Interviewer: The target is a bacterial GFA family protein: MDNACSQDVILTGGCQCGAVRYALTMAPQNVHYCHCRMCQKAVGNVFASLAPVKKAALRWVKGKPGIYESSNVAQRGFCPACGTPLTFAYKASEWISVTLGSLDDPSAVRPERHYGVESQVPWLAIDDDLPRSRTDESQSPYLRGLVIHQHPDRSDA

The starting design is a 65-residue minibinder: GKEEEEKLFEEFYEKVQKEYKKKSEEELYKIANEFADKLIELGMTPPHAYMIIAVLLLRVEKENQ

The two are predicted to dock like this:
């Protein structure tokens, strides 16, 4: 498999105002909900819904996203004009996720699992039988050197 | 299991340290993603596996500056 990027467009999407548009040339894999605090803050909702594709399968067809370095190893793309959160990726990963809500047809994909359930808000009920995983990676000894750019859950006043 | 993940992680770290000065960034990323696939096969969630390889590559980069 020496060509990872198909020329056939499978799905399209973009921000609310239309200034930033993308095309996907593969079907997303491992579509998921993420309940972690990083995702909650990034999308301004009580969970994120994400559709991973290979980085080679995502084309920016109009405009380009702004980039927020959410940690020293991760980037989040957004529309600089309207703010729509668009992407999440680890820098070294071959995978990039688009937000399900930025797809032109969000019903074309379906989440297969939940990550980050340790931070799921208690009043949220999503009634399914999908597998659920924790993502409490802050305690892993293999993450020495990770620097997270997230405001703590407290008042500065 | 966890012991198998730890052995794989140490193998990855040693390999990337040895290859850092010999390989391009693209080639190092390819090695890292191959190791992430192995971690996932052992049961690690994909987000965790990709975060670990990214942190480790950053660590190796800093140690070789």
């Amino acid at each position: 498999m020496d060509n990872a990027c198909s020329q056939d467009v499978i799905l399209t999407g973009g921000c609310q105002c239309g200034a930033v548009r993308y095309a996907l040339t593969m079907a997303p894999q491992n579509v998921h909900y993420c309940h972690c605090r990083m995702c909650q803050k990034a999308v301004g909702n009580v969970f994120a819904s994400l559709a991973p594709v290979k980085k080679a399968a995502l084309r920016w067809v109009k405009g380009k996203p702004g980039i927020y370095e959410s940690s020293n190893v991760a980037q989040r793309g957004f529309c600089p004009a309207c703010g729509t959160p668009l992407t999440f990726a680890y820098k070294a990963s071959e995978w990039i996720s688009v937000t399900l809500g930025s797809l032109d047809d969000p019903s074309a994909v379906r989440p297969e699992r939940h990550y980050g359930v340790e931070s799921q808000v208690p009043w949220l009920a999503i009634d399914d039988d999908l597998p659920r995983s924790r993502t409490d990676e802050s305690q892993s000894p293999y993450l020495r050197g990770l620097v997270i750019h997230q405001h703590p859950d407290r008042s500065d006043a | 299991g966890k012991e198998e993940e730890e052995k794989l992680f140490e193998e990855f770290y040693e390999k990337v340290q040895k290859e850092y000065k010999k390989k391009s960034e693209e080639e190092l990323y390819k090695i890292a993603n191959e190791f992430a696939d192995k971690l996932i096969e052992l049961g690690m969630t994909p987000p965790h596996a990709y975060m670990i390889i990214a942190v480790l590559l950053l660590r190796v980069e800093k140690e070789n500056q």

How does it sit?

Designer: The structures are computed, and every effect on binding comes from a calculation on the interface rather than an experiment. The binder's third helix lies across the target's Val73, Tyr90, Tyr115, Leu143 and Leu146. Its first helix meets target Tyr142, and its second runs beside the target loop from Lys91 to Glu94.

Interviewer: What does Tyr29→Trp/Arg59→Glu do, in the binder's second and third helices?

Designer: It underperforms the starting design in silico. Trp29 covers target Lys91 and Ala92 just as tyrosine does. Glu59 removes a like-charge pairing with target Arg144, but gives up the hydrogen bond to that residue's backbone and finds no stable partner. Either change could be responsible.

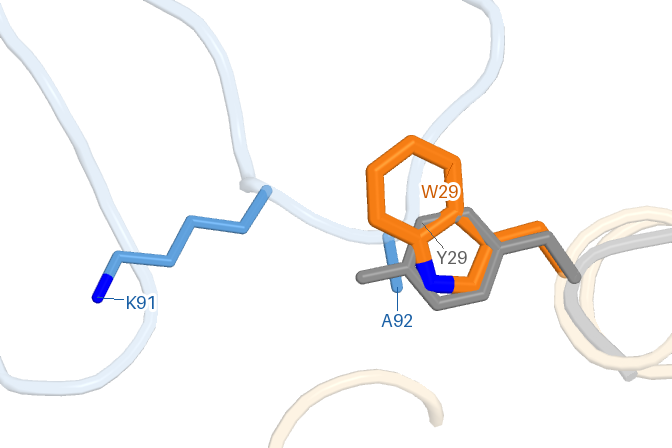
Tyr29→Trp beside target Lys91 and Ala92, with the old side chain gray, the new one orange and target residues blue. Dashes in these pictures mark polar contacts in a single prediction; some don't hold up in repeat predictions, and the text doesn't count them.

Interviewer: And Phe9→Leu, in the first helix?

Designer: This candidate outperforms the start in silico and becomes the parent sequence, the one later changes build on. Both side chains rest against target Tyr142. Leucine may fit the ring more comfortably, but the contacts don't show why.

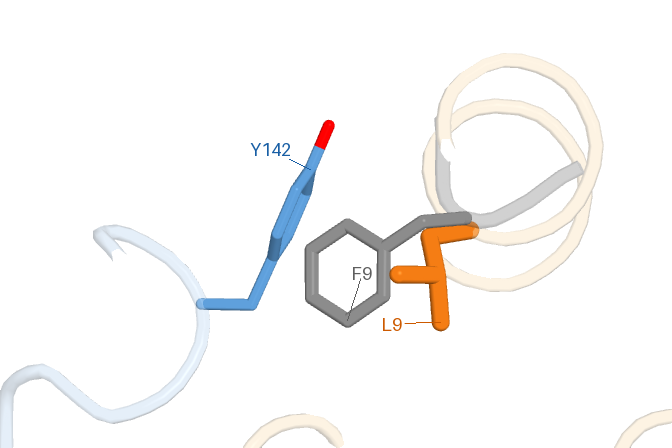
Phe9→Leu with target Tyr142.

Interviewer: How about Ala54→His/Leu56→Glu, in the third helix?

Designer: In silico, it underperforms the parent sequence. His54 hydrogen-bonds to the backbone of target Val73 and reaches Lys91 and Ala92. However, Glu56 abandons leucine's contact with target Tyr142, binder Val55 leaves Val73, and binder Arg59 loses its bond to Arg144. Those losses may outweigh the new contacts.

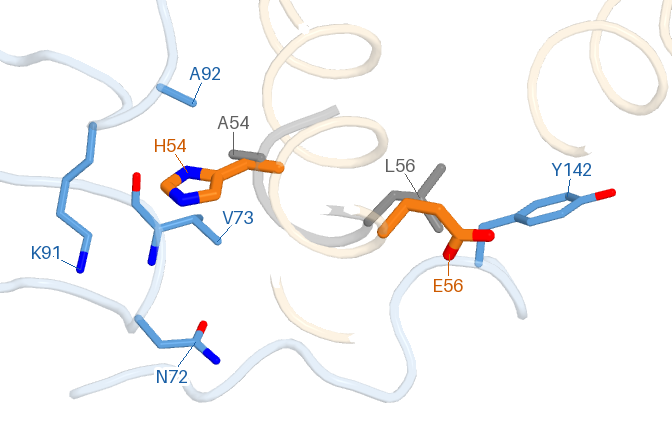
Ala54→His/Leu56→Glu near target Val73, Lys91, Ala92 and Tyr142.

Interviewer: What about Tyr50→Asp/Met51→Leu, in the same helix?

Designer: The pair outperforms the parent sequence in silico, and both changes are kept. Asp50 still touches target Tyr90, though it gives up tyrosine's contacts with Ser93 and Trp95. Leu51 retains target Tyr90 and Leu143 and adds Leu146, while binder Glu10 gains a hydrogen bond to Tyr142. Branched leucine plausibly fills this hydrophobic patch better, but the credit is shared.

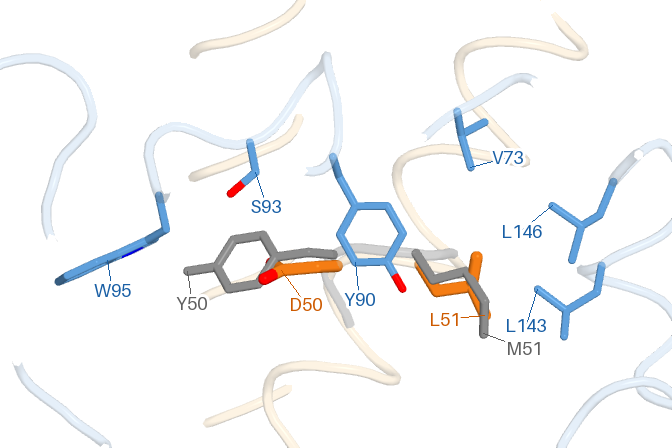
Tyr50→Asp/Met51→Leu among target Tyr90, Ser93, Trp95, Leu143 and Leu146.

Interviewer: How does Thr45→Leu/Val55→Met fare?

Designer: It is about level in silico, so the parent sequence stays. Leu45, in the loop before the third helix, trades target Tyr115 for Ser133. Met55 keeps valine's hydrophobic partners and adds target Gly145. Binder Glu10 and Arg59 lose their hydrogen bonds to Tyr142 and Arg144, so gains and losses may cancel.

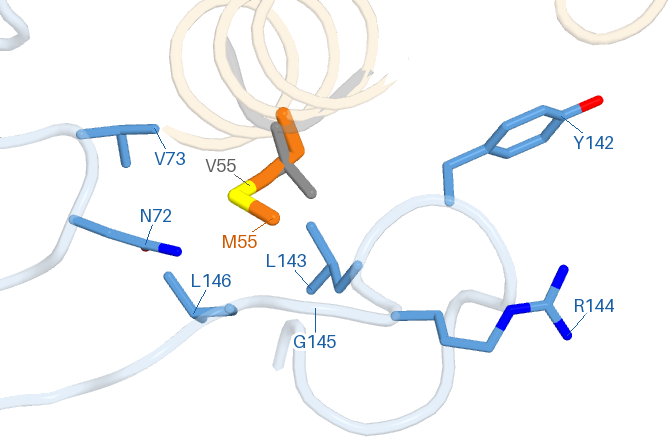
Val55→Met beside target Val73, Leu143, Gly145 and Leu146.

Interviewer: What happens with Leu9→Ala?

Designer: Alanine underperforms leucine in silico. It still touches target Tyr142, but a methyl group probably covers too little of the ring. Binder Glu6 gains a backbone hydrogen bond to Tyr142, while Glu10 loses its own bond there and Ile52 parts from target Leu143.

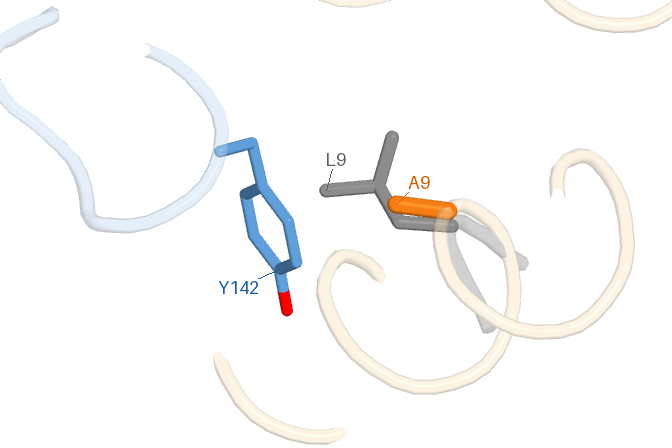
Leu9→Ala with target Tyr142.

Interviewer: And Pro47→Phe/Leu51→Ala, both in the third helix?

Designer: That candidate underperforms by a wide margin in silico. Phe47 keeps target Tyr115 and adds Thr135, but Ala51 reaches only Tyr90, letting go of Leu143 and Leu146. A hollow in the hydrophobic patch is a likely cost, though replacing the rigid proline may matter too.

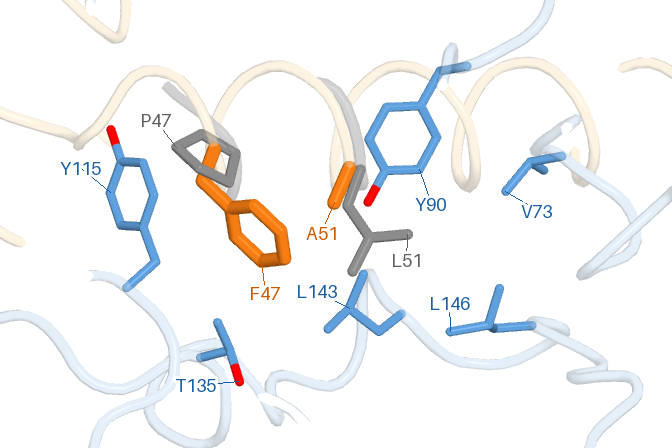
Pro47→Phe/Leu51→Ala near target Tyr90, Tyr115, Thr135, Leu143 and Leu146.

Interviewer: What comes of Glu6→Leu/Leu51→Met?

Designer: It heavily underperforms the parent sequence in silico. Leu6, in the first helix, lies against target Tyr142 as glutamate does. Met51 loses target Leu146, and binder Glu10 loses its bond to Tyr142, although binder Asp50 and Arg59 form new hydrogen bonds. This fits a preference for leucine at 51 without isolating it.

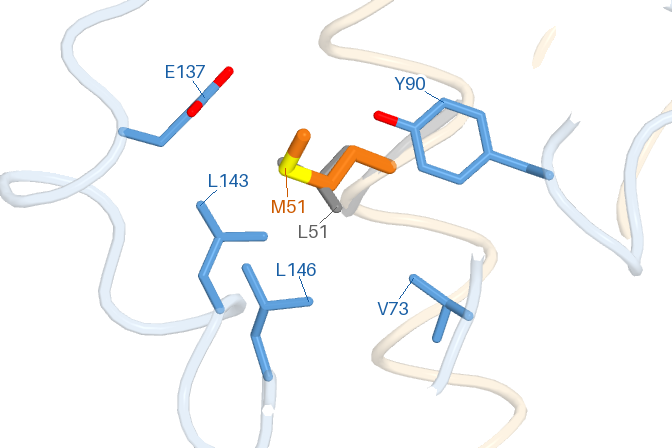
Leu51→Met near target Tyr90, Leu143 and Leu146.

Interviewer: How does Leu9→Met compare?

Designer: The two are roughly tied in silico, and leucine stays. Methionine also leans on target Tyr142, suggesting that either medium-sized hydrophobic side chain can cover the ring.

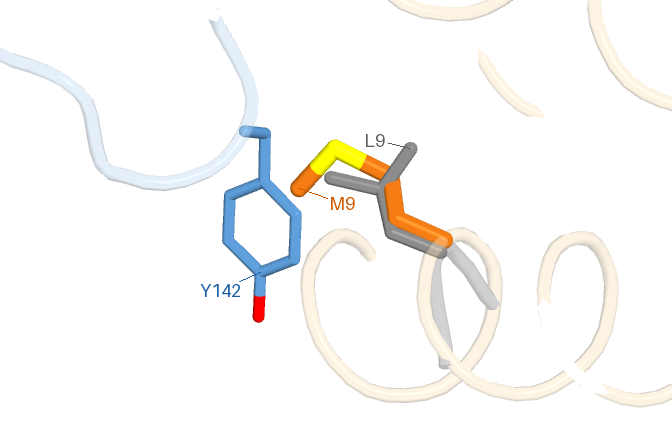
Leu9→Met with target Tyr142.

Interviewer: What about Asn33→Ala, in the second helix?

Designer: In silico, it underperforms sharply. Asparagine hydrogen-bonds to the backbone of target Ala92 and Glu94 and nestles against Ser93. Alanine cannot make those side-chain bonds and merely grazes Glu94. As this is the only change, the amide looks like an important anchor on that loop.

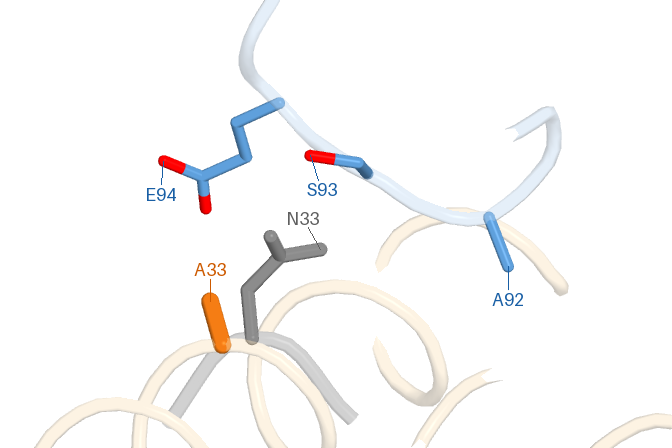
Asn33→Ala beside target Ala92, Ser93 and Glu94.

Interviewer: And Thr45→Leu/Leu51→Tyr?

Designer: This pair also underperforms greatly in silico. Leu45 keeps target Tyr115, and Tyr51 keeps Tyr90, Leu143 and Leu146, though binder Arg59 loses its bond to Arg144. Since Leu45 is tolerated alongside Met55, suspicion falls on the tyrosine, whose broad ring and hydroxyl may fit poorly despite touching the same residues.

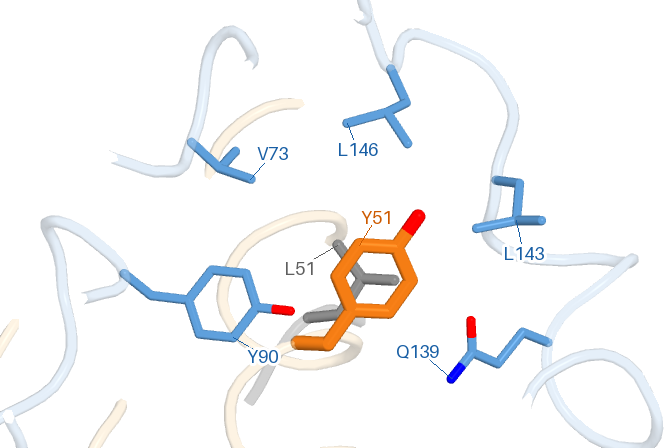
Leu51→Tyr among target Tyr90, Leu143 and Leu146.

Interviewer: What is the result of Glu10→Tyr/Pro47→Trp?

Designer: The candidate underperforms the parent sequence in silico. Trp47 hydrogen-bonds to target Tyr90 and spreads over Tyr115, Thr135 and Ser138. In the first helix, Tyr10 forfeits glutamate's bond to target Tyr142 and settles on nothing else. That loss, or bulk in place of proline, could offset the extra reach.

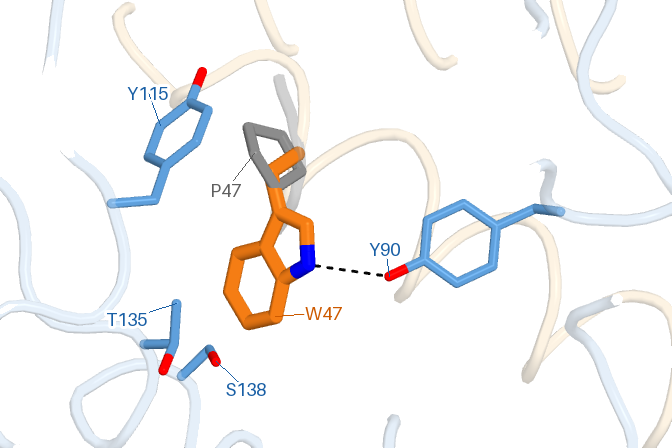
Pro47→Trp with target Tyr90, Tyr115, Thr135 and Ser138.

Interviewer: How does Tyr29→Glu/Leu51→Phe do?

Designer: It underperforms severely in silico, and the complex is too uncertain for its new contacts to be read. The changes remove the ring lying on target Lys91 and Ala92 and put a larger side chain where leucine meets Tyr90, Leu143 and Leu146. Either could unsettle the interface.

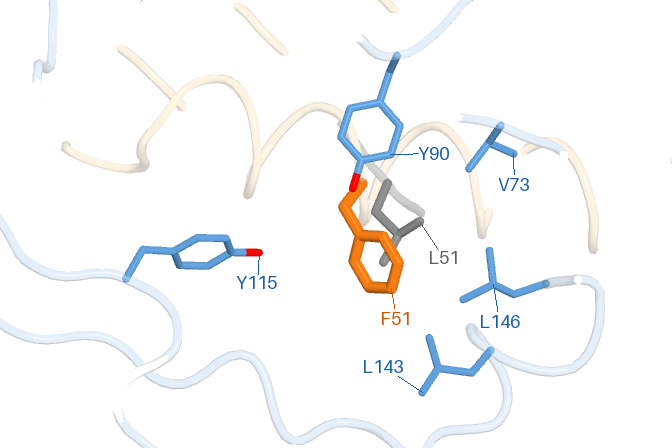
Leu51→Phe near target Tyr90, Leu143 and Leu146.

Interviewer: And Glu6→Phe/Leu56→Asn?

Designer: There is little difference in silico, so neither is kept. Phe6 stays against target Tyr142, and Asn56 swaps hydrophobic contact with that residue for a hydrogen bond to its backbone. Binder Arg59 loses its bond to Arg144. Unlike Glu56, this polar replacement stays engaged, which may help explain the tie.

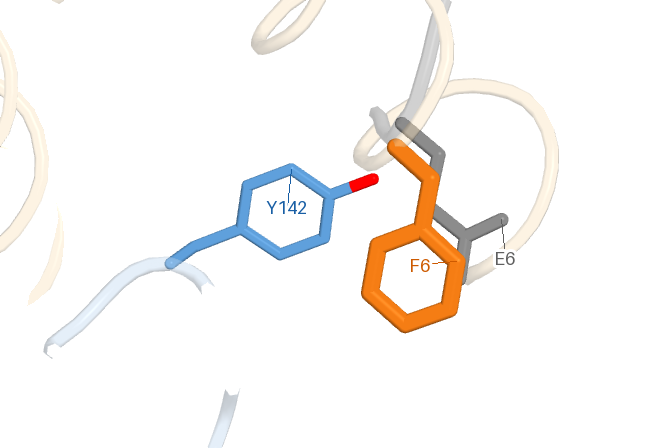
Glu6→Phe with target Tyr142.

Interviewer: What does Val55→Ile do?

Designer: Isoleucine underperforms valine in silico. It meets the same target residues, Val73, Leu143 and Leu146, but binder Ile52 loses Leu143 and Glu10 loses its bond to Tyr142. Extra bulk on a stiff, branched side chain may nudge its neighbors aside, where flexible methionine could adapt.

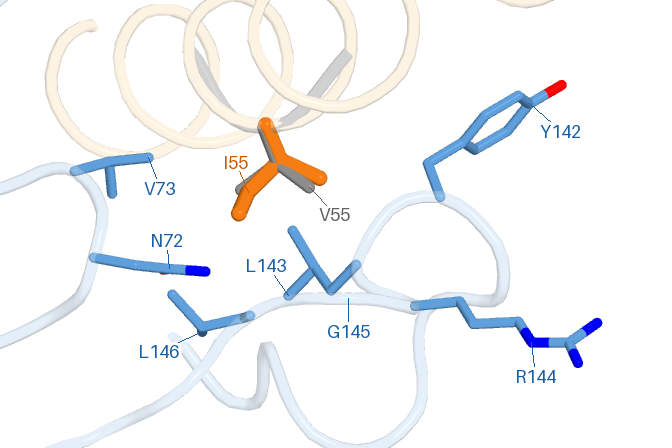
Val55→Ile beside target Val73, Leu143 and Leu146.

Interviewer: What about Leu9→Phe/Asn33→Asp?

Designer: In silico, it underperforms by a long way. Phe9 remains on target Tyr142. Asp33 forms a salt bridge with target Lys54, but loses the backbone bonds to Ala92 and Glu94 and brings a negative charge close to Glu94. Aspartate lacks asparagine's hydrogen-bond donor, so this echoes the alanine result, though phenylalanine may add to the cost.

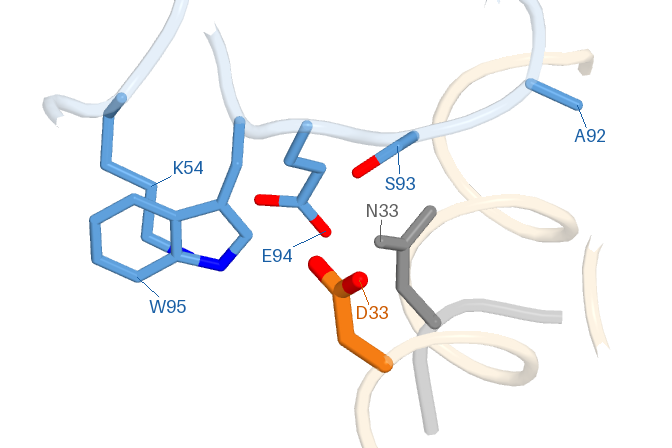
Asn33→Asp with target Lys54, Ala92, Ser93 and Glu94.

Interviewer: How does Thr45→Asp/Ala54→Ser turn out?

Designer: It outperforms the parent sequence in silico, and both changes carry forward. Asp45 keeps target Tyr115 and adds a hydrogen bond to Ser133, whose hydroxyl is a natural partner for a carboxylate. Ser54 stays on target Val73, and binder Asp50 gains a bond to Ser93. That last bond also appears in weaker candidates, so it is unlikely to be the whole explanation, and neither change is tested alone.

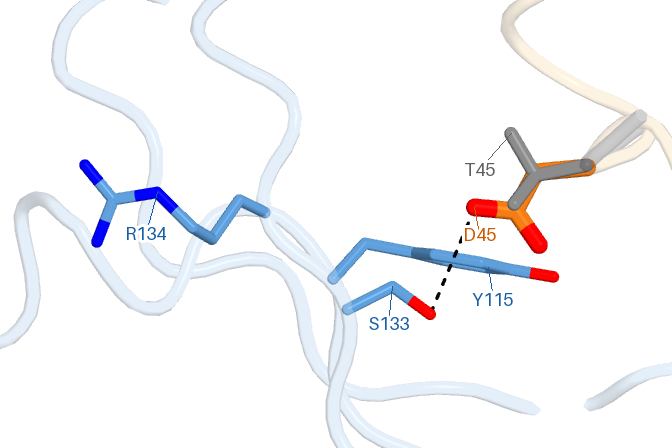
Thr45→Asp near target Tyr115, Ser133 and Arg134.

Interviewer: And Leu9→Phe/His48→Asn?

Designer: It roughly matches the parent sequence in silico and is not adopted. Phe9 again rests on target Tyr142. In the third helix, His48 only brushes target Glu137, and Asn48 makes similarly faint contact with Arg134, Thr135 and Glu137. The contacts don't explain why leucine's earlier advantage isn't evident here.

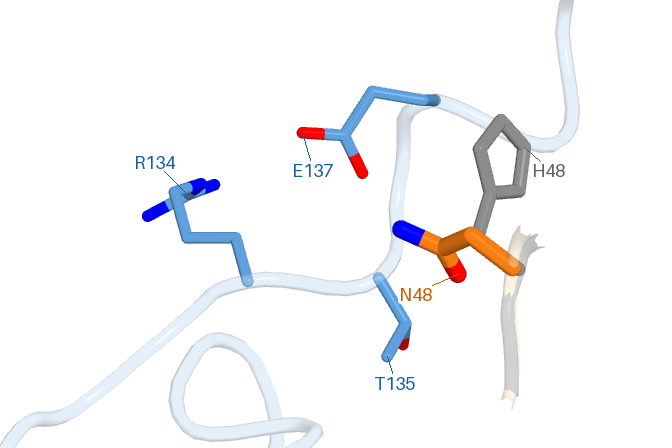
His48→Asn near target Arg134, Thr135 and Glu137.

Interviewer: Which design comes out best overall?

Designer: The one carrying Phe9→Leu/Thr45→Asp/Tyr50→Asp/Met51→Leu/Ala54→Ser. It far outperforms the start in silico, with a confidently predicted interface. Its sequence is: GKEEEEKLLEEFYEKVQKEYKKKSEEELYKIANEFADKLIELGMDPPHADLIISVLLLRVEKENQ

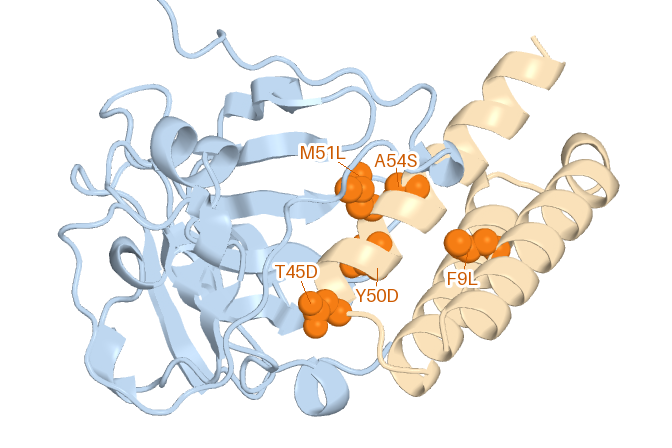
The final complex, with the target pale blue, the binder pale orange and side chains that differ from the start as orange spheres.

Interviewer: So what does this target want from a binder?

Designer: The predictions favor well-fitted hydrophobic side chains on the patch formed by target Val73, Tyr90, Leu143 and Leu146, with leucine at binder position 51 and valine at 55. Target Tyr142 suits leucine or methionine at binder position 9, supported by Glu6, Ile52 and Leu56. The target loop from Lys91 to Glu94 calls for a neutral amide, binder Asn33, bonding to its backbone, with Tyr29 alongside.

Around that core, the favored design keeps Pro47 on target Tyr115 and uses short polar residues: Asp45 bonding to Ser133, Asp50 bonding to Ser93, and Ser54 against Val73. Each of those polar residues arrives with another change, so its own contribution is uncertain.

The predictions argue against alanine at binder position 9, alanine or aspartate at 33, and isoleucine at 55. Candidates with large rings at 47, or with alanine, methionine or an aromatic replacing Leu51, also fall behind, though always with a second change present. Touching more of the target does not by itself improve predicted binding; fit in the hydrophobic patch and the bonds from Asn33 appear to matter more.